# Shaping a nanobody against a lactose phosphotransferase system repressor

A histidine sits on a strand of this target, right beside a loop arginine, offering a ring that can both stack and hydrogen bond. What should a binder bring to such a site? The target is the lactose phosphotransferase system repressor from Actinomycetota, possibly just one domain of it, and the binder is a 125-residue nanobody.

Target sequence: MYAEERQHEIVTLARNLGRVSVTELATRYSVTSETIRRDLDALSTRGLLSRVHGGAVPVDKLRLTEASLHDRQVTSPERKLAIAERAVALLPERAELTVLLDAGTTTARLCPLLPPWVSMVVTNSVPIAGELAEREDLNVLLLGGQVRGITQATVGTEAYAALERLRVDVAFIGTNGFSVDHGFSTPDPNEAAIKRAMVATARHVYVLADATKFGADYLVQFAGLGDVDALITDSRLEEASRAAFAQADLHVEVA

Starting nanobody: QVQLVESGGGVVQPGRSLRLSCAASGSTFGLYDKGWYRQAPGKQRELVASIIGAKGNTNYADSVKGRFTISRDNSKNTMYLQMNSLKPEDTAVYYCYAGRWPGEDGSPDEDGGYWGQGTQVTVSS

Here is the predicted structure of the unmutated complex.
């Protein structure tokens, strides 16, 4: 295993678990404890982790390190499915629904669940468009533009302009972070511009995010709480936090 | 179950104004798309105005555009219809509606929606 690959995985583990230990990492990667200490020291020197007794913890300033689509696909898969199931249940049983699907691993889980009365899907996601293109009774519009490899999503002026000419019934939008004070945010300005256009284009807007996204405020807000009909999240969001959102006039659906 | 109660109807002269209110029971009223409908004697119920989604996008019948304004106050579970420059043709029973989705082409969504009992508006000299 290459040291750079191991170090990347260590940062991801620390962020997901909140802490990593030298002994557990040495066992995990079948290397010496000294090898892991050198990795953690190198990562700490780069500002990616903070050393603590016997291990390391994430630095709160990891907002410039965006998780790849693959990394996001392997985190919380049962929670993402539950969120997707709850999201589809919000769709009305009325003919010829048009749905806008934002790129994202949680939104992608809606693809097999879409009811037959959905007549059209608009998406900026290459994987979502590819999956849905095989359905004979569904029209799929893939928004054109430059593909961001890390998200496999189209961005840019062409995608934005296409959205401005559209009106859809429902948008399902992903977020990198959400909070009561900041609303919904993402680190990349070009993705934020597309997400804002999706919010403007849809009659009803739902944001899908597992509860680990709570409390993160990324560089670019794309929607305030008043722009969104509901946040759909999992049961790990504490009741006090749900109440705070309700007091701020945002409905929270818990999967 | 959501209950809707209209108020503010009455008899007015042409050119005058009225404000209708629709008070709702239930804390989830903010999730519903909201509308005002009216039904004149011998006619079908028609959409007058709607306010859709959290963003509050409004739609108006052509016959009332520029004269009527729909609004809401989610903290009070209340929807309003400000009716200015009233005409005899506006005479009808006005109904408050709350539903998950607006009806097709101005018709009510028969599934999952709630209607008030109606309030009479009469415009006559």
């Amino acid at each position: 295993m290459y040291a750079e690959e191991r170090q990347h995985e260590i940062v991801t583990l620390a962020r997901n678990l909140g802490r990593v230990s030298v002994t557990e990492l040495a066992t995990r990667y079948s290397v010496t404890s000294e090898t892991i200490r050198r990795d953690l020291d190198a990562l700490s020197t780069r500002g990616l982790l903070s050393r603590v007794h016997g291990g390391a913890v994430p630095v709160d300033k990891l907002r410039l390190t965006e998780a790849s689509l693959h990394d996001r696909q392997v985190t919380s898969p049962e929670r993402k499915l539950a969120i997707a199931e709850r999201a589809v249940a919000l769709l009305p049983e009325r003919a010829e629904l048009t749905v806008l699907l934002d790129a994202g691993t949680t939104t992608a889980r809606l693809c097999p669940l879409l009811p037959p009365w959905v007549s059209m899907v608009v998406t900026n996601s290459v994987p979502i468009a590819g999956e849905l293109a095989e359905r004979e009774d569904l029209n799929v519009l893939l928004l054109g533009g430059q593909v961001r490899g890390i998200t496999q999503a189209t961005v840019g002026t062409e995608a934005y302009a296409a959205l401005e000419r559209l009106r859809v019934d429902v948008a399902f939008i992903g977020t990198n972070g959400f909070s009561v004070d900041h609303g919904f945010s993402t680190p990349d300005p070009n993705e934020a511009a597309i997400k804002r256009a999706m919010v403007a284009t849809a009659r009803h807007v739902y944001v899908l995010a597992d509860a680990t996204k709570f409390g993160a405020d990324y560089l670019v807000q794309f929607a305030g709480l008043g722009d969104v009909d509901a946040l759909i999240t999992d049961s790990r969001l504490e009741e006090a936090s749900r109440a705070a959102f309700a007091q701020a006039d945002l409905h929270v659906e818990v999967a | 179950q959501v209950q809707l109660v209209e108020s503010g109807g009455g008899v007015v002269q042409p050119g005058r104004s009225l404000r209708l209110s629709c008070a709702a029971s239930g804390s989830t009223f903010g999730l519903y798309d909201k509308g005002w409908y009216r039904q004149a004697p011998g006619k079908q119920r028609e959409l007058v105005a709607s306010i859709i989604g959290a963003k509050g996008n409004t739609n108006y019948a052509d016959s009332v555009k520029g004269r009527f304004t729909i609004s809401r106050d989610n903290s009070k579970n209340t929807m309003y219809l400000q009716m200015n420059s009233l005409k005899p043709e506006d005479t009808a029973v006005y109904y408050c509606y709350a539903g998950r989705w607006p009806g097709e082409d101005g018709s009510p969504d028969e599934d999952g929606g709630y209607w008030g009992q109606g309030t009479q508006v009469t415009v006559s000299s």

Every structure and every effect on binding here is a computational call, and nothing is measured. Numbering runs sequentially along each chain, without antibody conventions.

At the start, the binder's CDR1 loop sets Leu31 against target His251 and hydrogen bonds Asp33 to target His204. In CDR2, Ala54 meets target Val228 and Asp229, while Lys55 hydrogen bonds to the backbone of target Val199 and Ala202. In CDR3, Trp101 rests on target Pro92, Val170 and His204. Framework Asn74 hydrogen bonds to target Asp249.

Each round mutates the parent sequence, meaning the best binder so far, and is judged against it.

## CDR2 and its flanking loops

Round 1. Is the variant with p.Tyr32Leu and p.Glu104Asp worth pursuing for binding?

Result: Yes, it is predicted to bind better, and it becomes the parent sequence. Position 32 in CDR1 holds no lasting contact either way. In CDR3, the shorter acid trades a faint touch on target Arg94 for one on Arg203, while Trp101 gains contact with target Arg94 and Asp169. The benefit may therefore be indirect, and neither mutation can claim it alone.

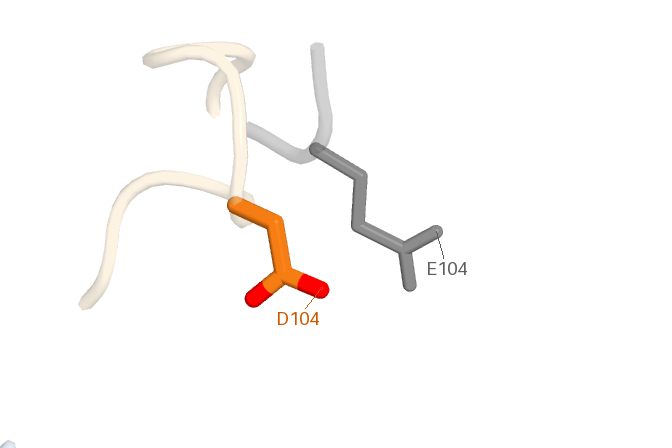
Close-up of p.Glu104Asp, old side chain gray and new orange, with no target residue (blue in these close-ups) near enough to draw. These views use one predicted model apiece and draw its polar contacts as dashes; the text follows the consensus of the predictions, so the two can differ.

Round 2. True or false: with p.Asp33Gln and p.Lys55Asn, the nanobody binds less tightly than the parent sequence.

Result: True, predicted binding is far weaker. The variant cannot be placed reliably on the target. Asp33 loses its charge beside target His204, and asparagine is probably too short to replace the lysine's backbone hydrogen bonds. Either loss could be responsible.

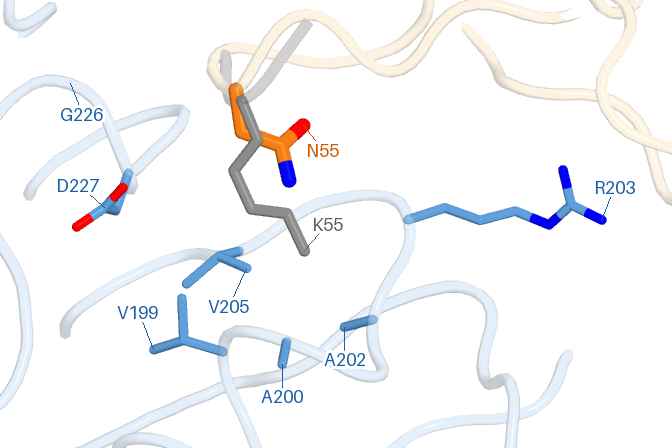
p.Lys55Asn laid onto the earlier pose, near target Val199, Ala202 and Asp227.

Round 3. What are p.Gly53Arg and p.Gly103Thr likely to do to binding?

Result: Likely diminish it greatly. No trustworthy pose emerges. Gly53 in CDR2 lies just within reach of target Arg203, His204 and Asp229, so a long side chain may lack room there. Gly103 has no regular partner, though replacing it could restrict how CDR3 bends.

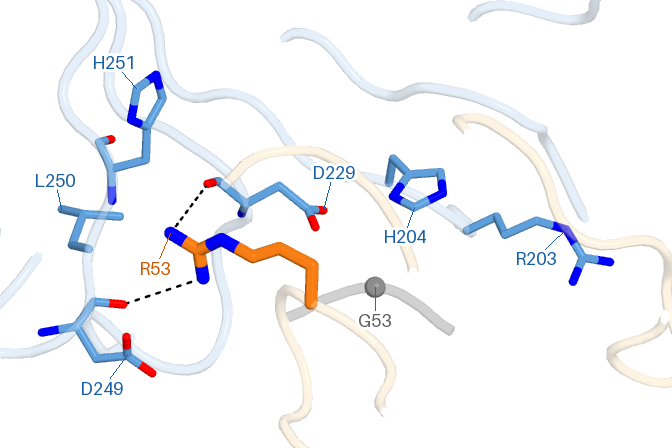
p.Gly53Arg with target Arg203, His204 and Asp229.

Round 4. Is it worth combining p.Ile52Thr, p.Ala54His and p.Lys55His?

Result: No, modelled binding is much worse. The docking becomes uncertain. In the parent sequence, Ile52 grazes target Arg203 and His204, and Ala54 fits against target Val228 and Asp229, with a backbone hydrogen bond to the latter. A ring may crowd that fit, and histidine lacks the reach of Lys55.

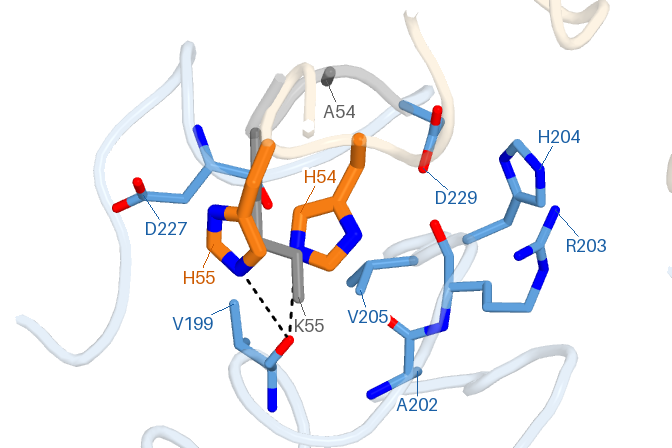
p.Ala54His and p.Lys55His near target Val199, Ala202, Asp227 and Asp229.

Round 5. True or false: p.Gly53Asn, p.Lys55Arg and p.Gly103Asn together loosen binding.

Result: True, and the predicted loss is large. Again there is no dependable pose. Arginine keeps the positive charge near target Asp227, but its broad, flat tip may not fit the backbone oxygens that lysine reaches. With two glycines also replaced, the cause stays open.

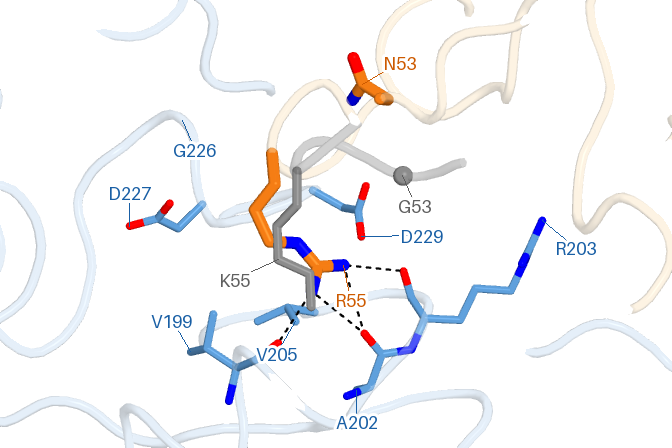
p.Lys55Arg and p.Gly53Asn near target Val199, Ala202, Asp227 and Asp229.

Round 6. What should we expect from p.Leu31Gln, p.Ile52Ala and p.Gly103Arg?

Result: Likely weaker binding, so the parent sequence stays. Gln31 only brushes target His251, where leucine sat firmly, and Ala52 keeps a faint contact with target Arg203 but loses His204. Arg103 merely skims target Arg94, a like charge. Lost nonpolar contact is a plausible cost.

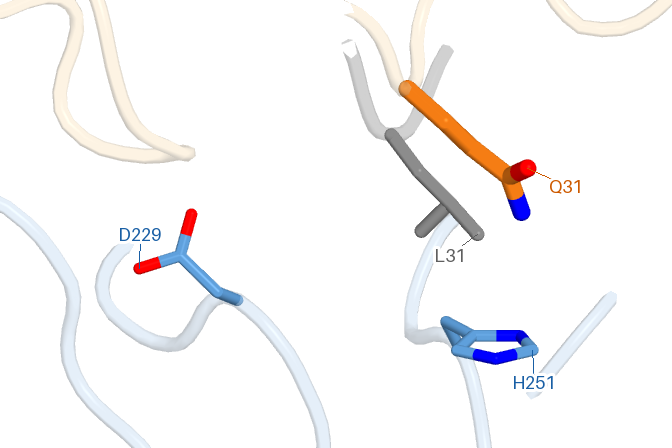
p.Leu31Gln with target Asp229 and His251.

## CDR3 and the target's loop arginines

Round 7. Do p.Asp104Glu and p.Asp109Phe make a variant worth pursuing?

Result: Not for binding, which is predicted to stay about the same, so neither is kept. Glu104 leaves target Arg203 to form a salt bridge with Arg94, and Phe109, at a previously idle position, leans on that same arginine. However, Trp101 loses target Arg94, and binder Arg100 loses a hydrogen bond to the backbone of target Leu90. Gains and losses appear to cancel.

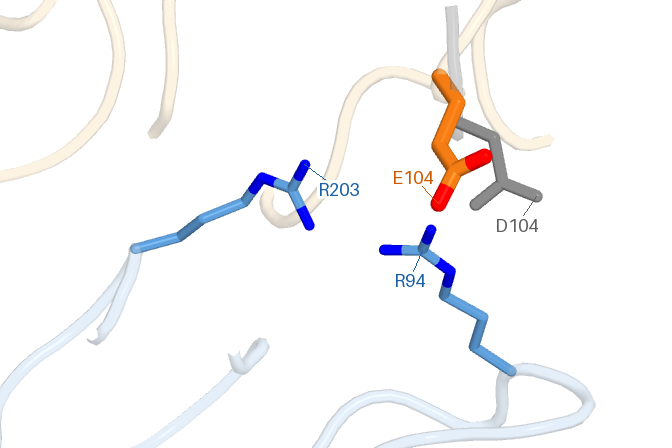
p.Asp104Glu with target Arg94 and Arg203.

Round 8. True or false: the variant carrying p.Asn57Tyr and p.Pro102Ile binds less tightly than the parent sequence.

Result: False; it is computed to bind more tightly, and both mutations carry forward. Tyr57 in CDR2 gains only a glancing contact with target Arg167. Pro102 grazed target Arg94, whereas Ile102 makes a backbone hydrogen bond to Arg203. Replacing proline frees a backbone NH and loosens the loop, which may permit this bond. Meanwhile Arg100 shifts its hydrogen bond from target Leu90 to Ala89, Trp101 loses target Val170, and binder Asp111 approaches the like-charged target Glu93.

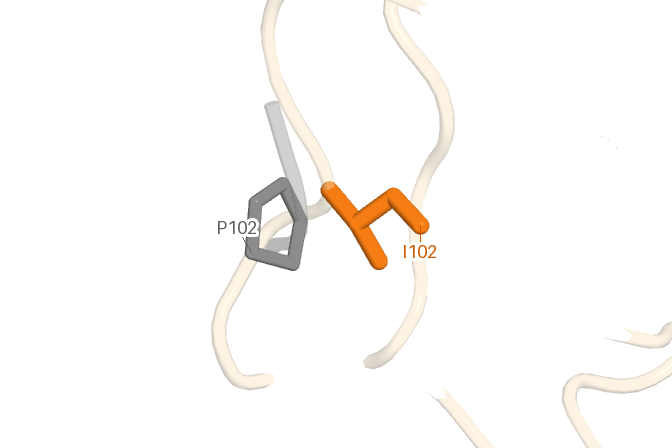
p.Pro102Ile, with no target residue close enough to draw.

Round 9. What are p.Arg100Phe and p.Trp101Tyr likely to do to binding?

Result: Likely diminish it sharply. Phe100 gives up the hydrogen bond to target Ala89, settling against Pro92, Val170 and His204 and bonding to His204 through its own backbone. Tyr101 keeps target Arg94 and Arg203 but loses the tryptophan's Pro92 and Asp169. Binder Asp111 also leaves target Glu93. The new contacts seem a poor exchange for a charged donor and a broad ring.

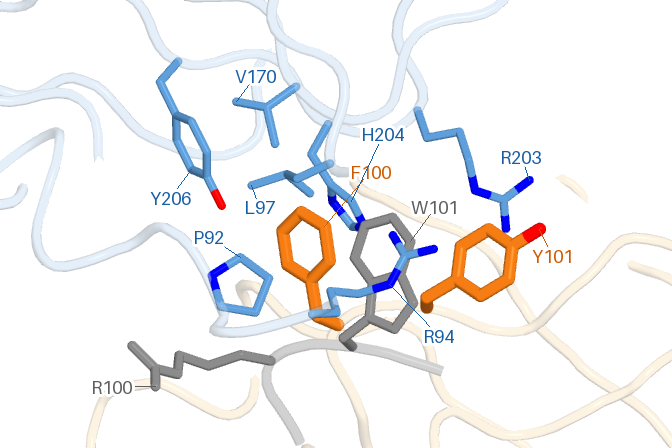
p.Arg100Phe and p.Trp101Tyr with target Pro92, Arg94, Val170, Arg203 and His204.

Round 10. Is a variant with p.Gly53Tyr and p.Tyr57Leu worth taking further?

Result: No, it is expected to bind far worse. Its placement is unreliable. Tyr57 has only a marginal contact to lose, so suspicion falls on Gly53, close to target Arg203, His204 and Asp229. Arginine, asparagine and tyrosine there all accompany a lost pose, though always alongside other mutations.

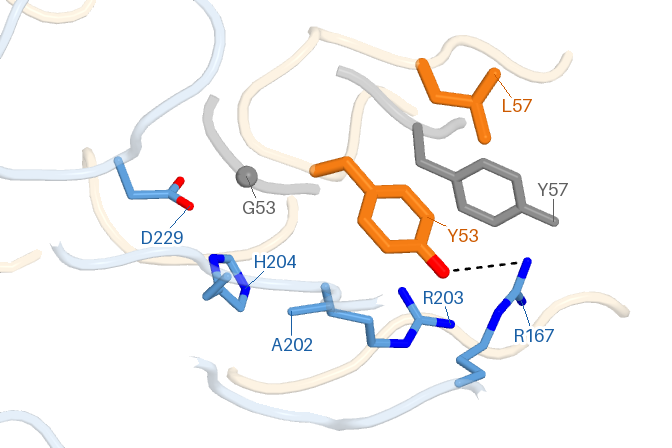
p.Gly53Tyr and p.Tyr57Leu with target Arg167, Arg203, His204 and Asp229.

Round 11. True or false: p.Arg100Lys with p.Ser107Thr weakens binding.

Result: False; predicted binding is tighter, and this is the new parent sequence. Lys100 keeps the hydrogen bond to the backbone of target Ala89, near a helix end, and adds contact with Leu90 and Pro92. Its slimmer chain may lie more snugly there. Position 107 in CDR3 has no consistent partner before or after, although an indirect effect remains possible.

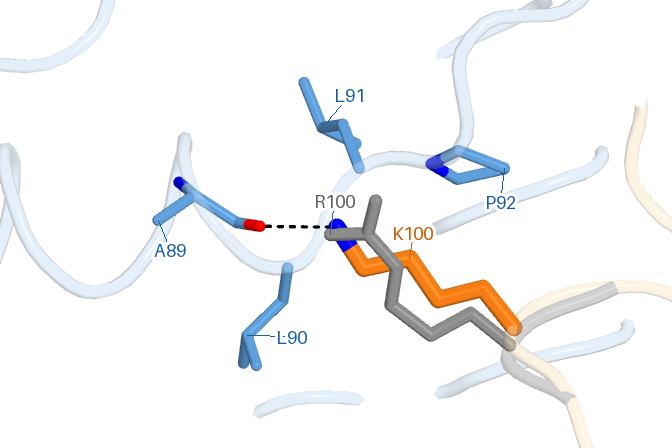
p.Arg100Lys with target Ala89, Leu90, Leu91 and Pro92.

## CDR1 and the target's His251

Round 12. How are p.Ser27Leu, p.Tyr57Val and p.Ile102Leu likely to affect binding?

Result: Likely enhance it, and all three are kept. Leu27 loses the serine's backbone hydrogen bond to target His251, but neighbouring Thr28 now rests on that ring. Val57 drops the tyrosine's faint contact, by now with target Ala200, and Leu31 loses target Asp229. Leu102 preserves the backbone bond to target Arg203. These contacts do not readily explain the gain.

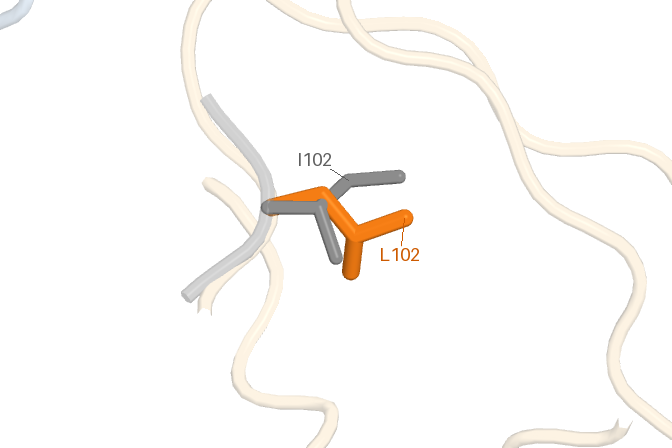
p.Ile102Leu, with no target residue within drawing range.

Round 13. Are p.Thr28Arg and p.Thr58Gln worth pursuing for binding?

Result: No, the modelled variant binds worse. Arg28 lies against target His251 just as threonine does, and position 58 in CDR2 has no stable contact in either form. The contacts leave this drop unexplained.

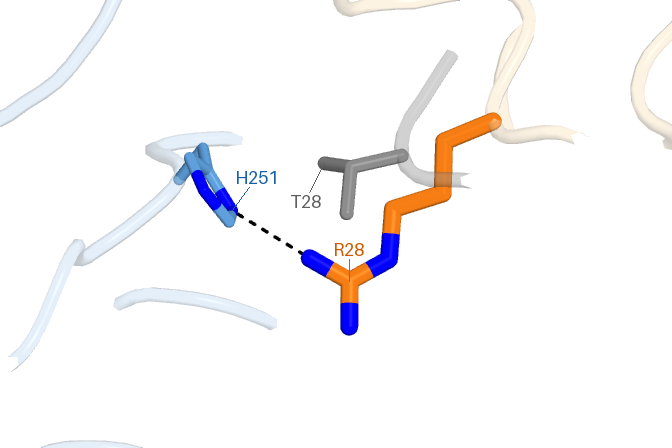
p.Thr28Arg with target His251.

## The binder's lysines and the CDR3 tip

Round 14. True or false: p.Lys55Val plus p.Lys100Phe binds less tightly than the parent sequence.

Result: True, far less tightly by prediction. No convincing pose survives. Both lysines donate hydrogen bonds to the target backbone, Lys55 at Val199 and Ala202 and Lys100 at Ala89. Neither nonpolar side chain can do that, so two anchors probably go at once.

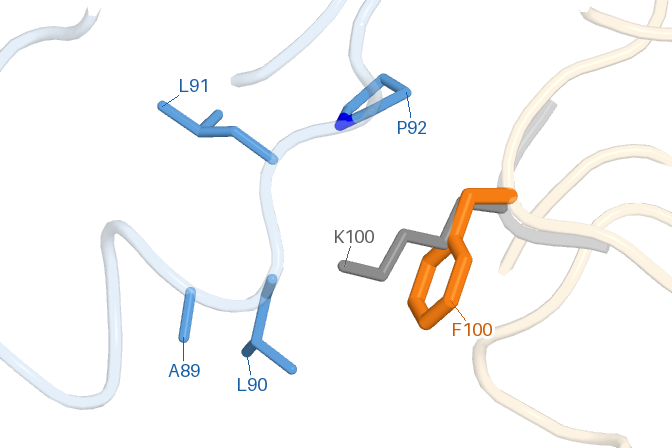
p.Lys100Phe laid onto the earlier pose, beside target Ala89, Leu90 and Pro92.

Round 15. What are p.Lys100Ile and p.Asp104Pro likely to do to binding?

Result: Likely diminish it severely. The complex cannot be modelled with confidence. Isoleucine has no donor group for target Ala89. Asp104 forms a salt bridge with target Arg203 in the current parent sequence, and proline removes that charge while stiffening the loop. Either change could explain the loss.

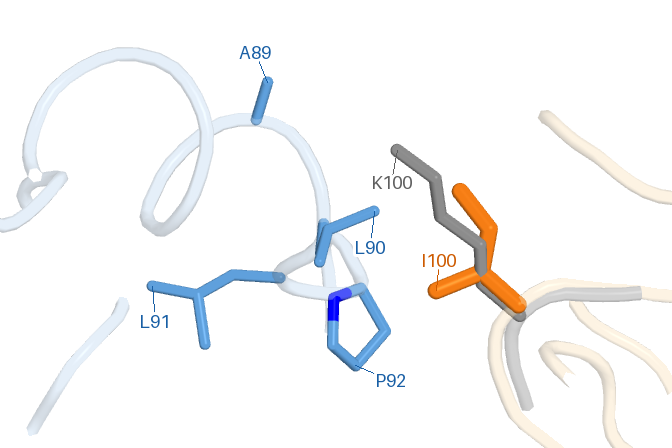
p.Lys100Ile laid onto the earlier pose, beside target Ala89, Leu90 and Pro92.

Round 16. Is the pairing of p.Gly30Phe and p.Asp104Glu worth pursuing?

Result: No, it is predicted to bind worse. Glu104 keeps the salt bridge with target Arg203. In CDR1, Gly30 only skims target Asp229, whereas Phe30 presses against Asp249 and His251. Yet Thr28 loses target His251 and Ala54 loses target Val228, suggesting that the ring displaces existing contacts.

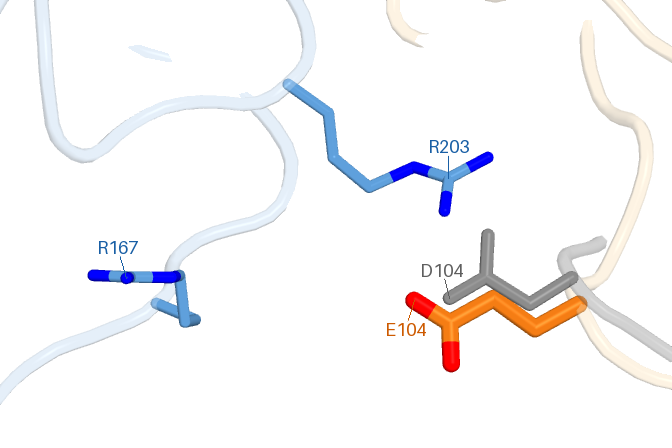
p.Asp104Glu with target Arg167 and Arg203.

Round 17. True or false: p.Leu102Asn with p.Gly103Ser reduces binding.

Result: True, the computed drop is large. Asn102 retains the backbone bond to target Arg203, and Ser103 adds a light touch on target Arg94 to the glycine's on Arg203. Trp101 gains target His204, but Lys100 loses its hydrogen bond to target Ala89. A subtly reshaped CDR3 may be to blame.

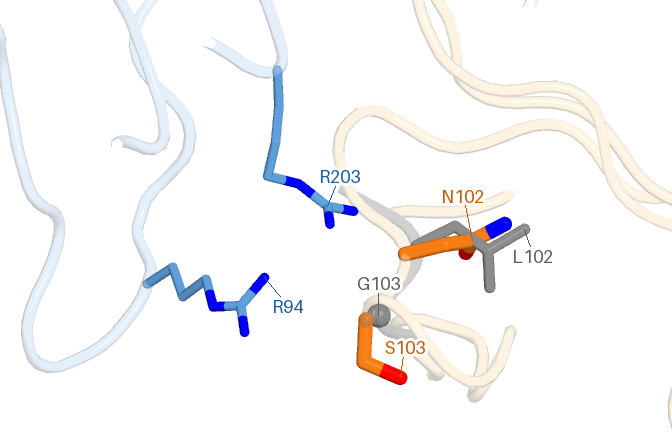
p.Leu102Asn and p.Gly103Ser with target Arg94 and Arg203.

## What this target wants

The best design is the one from round 12, predicted to bind far better than the start and modelled with a confident interface. It carries p.Ser27Leu, p.Tyr32Leu, p.Asn57Val, p.Arg100Lys, p.Pro102Leu, p.Glu104Asp and p.Ser107Thr.

Final nanobody: QVQLVESGGGVVQPGRSLRLSCAASGLTFGLLDKGWYRQAPGKQRELVASIIGAKGVTNYADSVKGRFTISRDNSKNTMYLQMNSLKPEDTAVYYCYAGKWLGDDGTPDEDGGYWGQGTQVTVSS

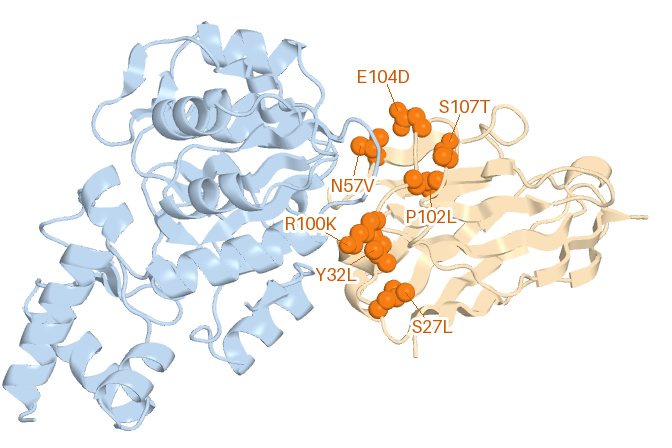
The final complex, target pale blue and binder pale orange, with side chains that differ from the start as orange spheres.

Mutations always come in groups here, so each preference is an inference. The predictions favor lysines at binder positions 55 and 100, reaching the target backbone at Val199 and Ala202 and at Ala89. They favor acids around target Arg203: Asp104 and Asp33 both form salt bridges with it, and Asp33 also hydrogen bonds to His204.

They also favor a broad Trp101 across target Pro92, Arg94, Asp169 and Arg203, followed by leucine or isoleucine at 102, whose backbone bonds to Arg203. Small Ala54 suits target Val228 and Asp229, while Thr28 and Leu31 cover target His251.

The predictions argue against replacing Gly53, Gly103 or Lys55, putting a nonpolar residue at 100, and adding bulk at 30 or 54, where a new side chain may cost contacts the binder already has.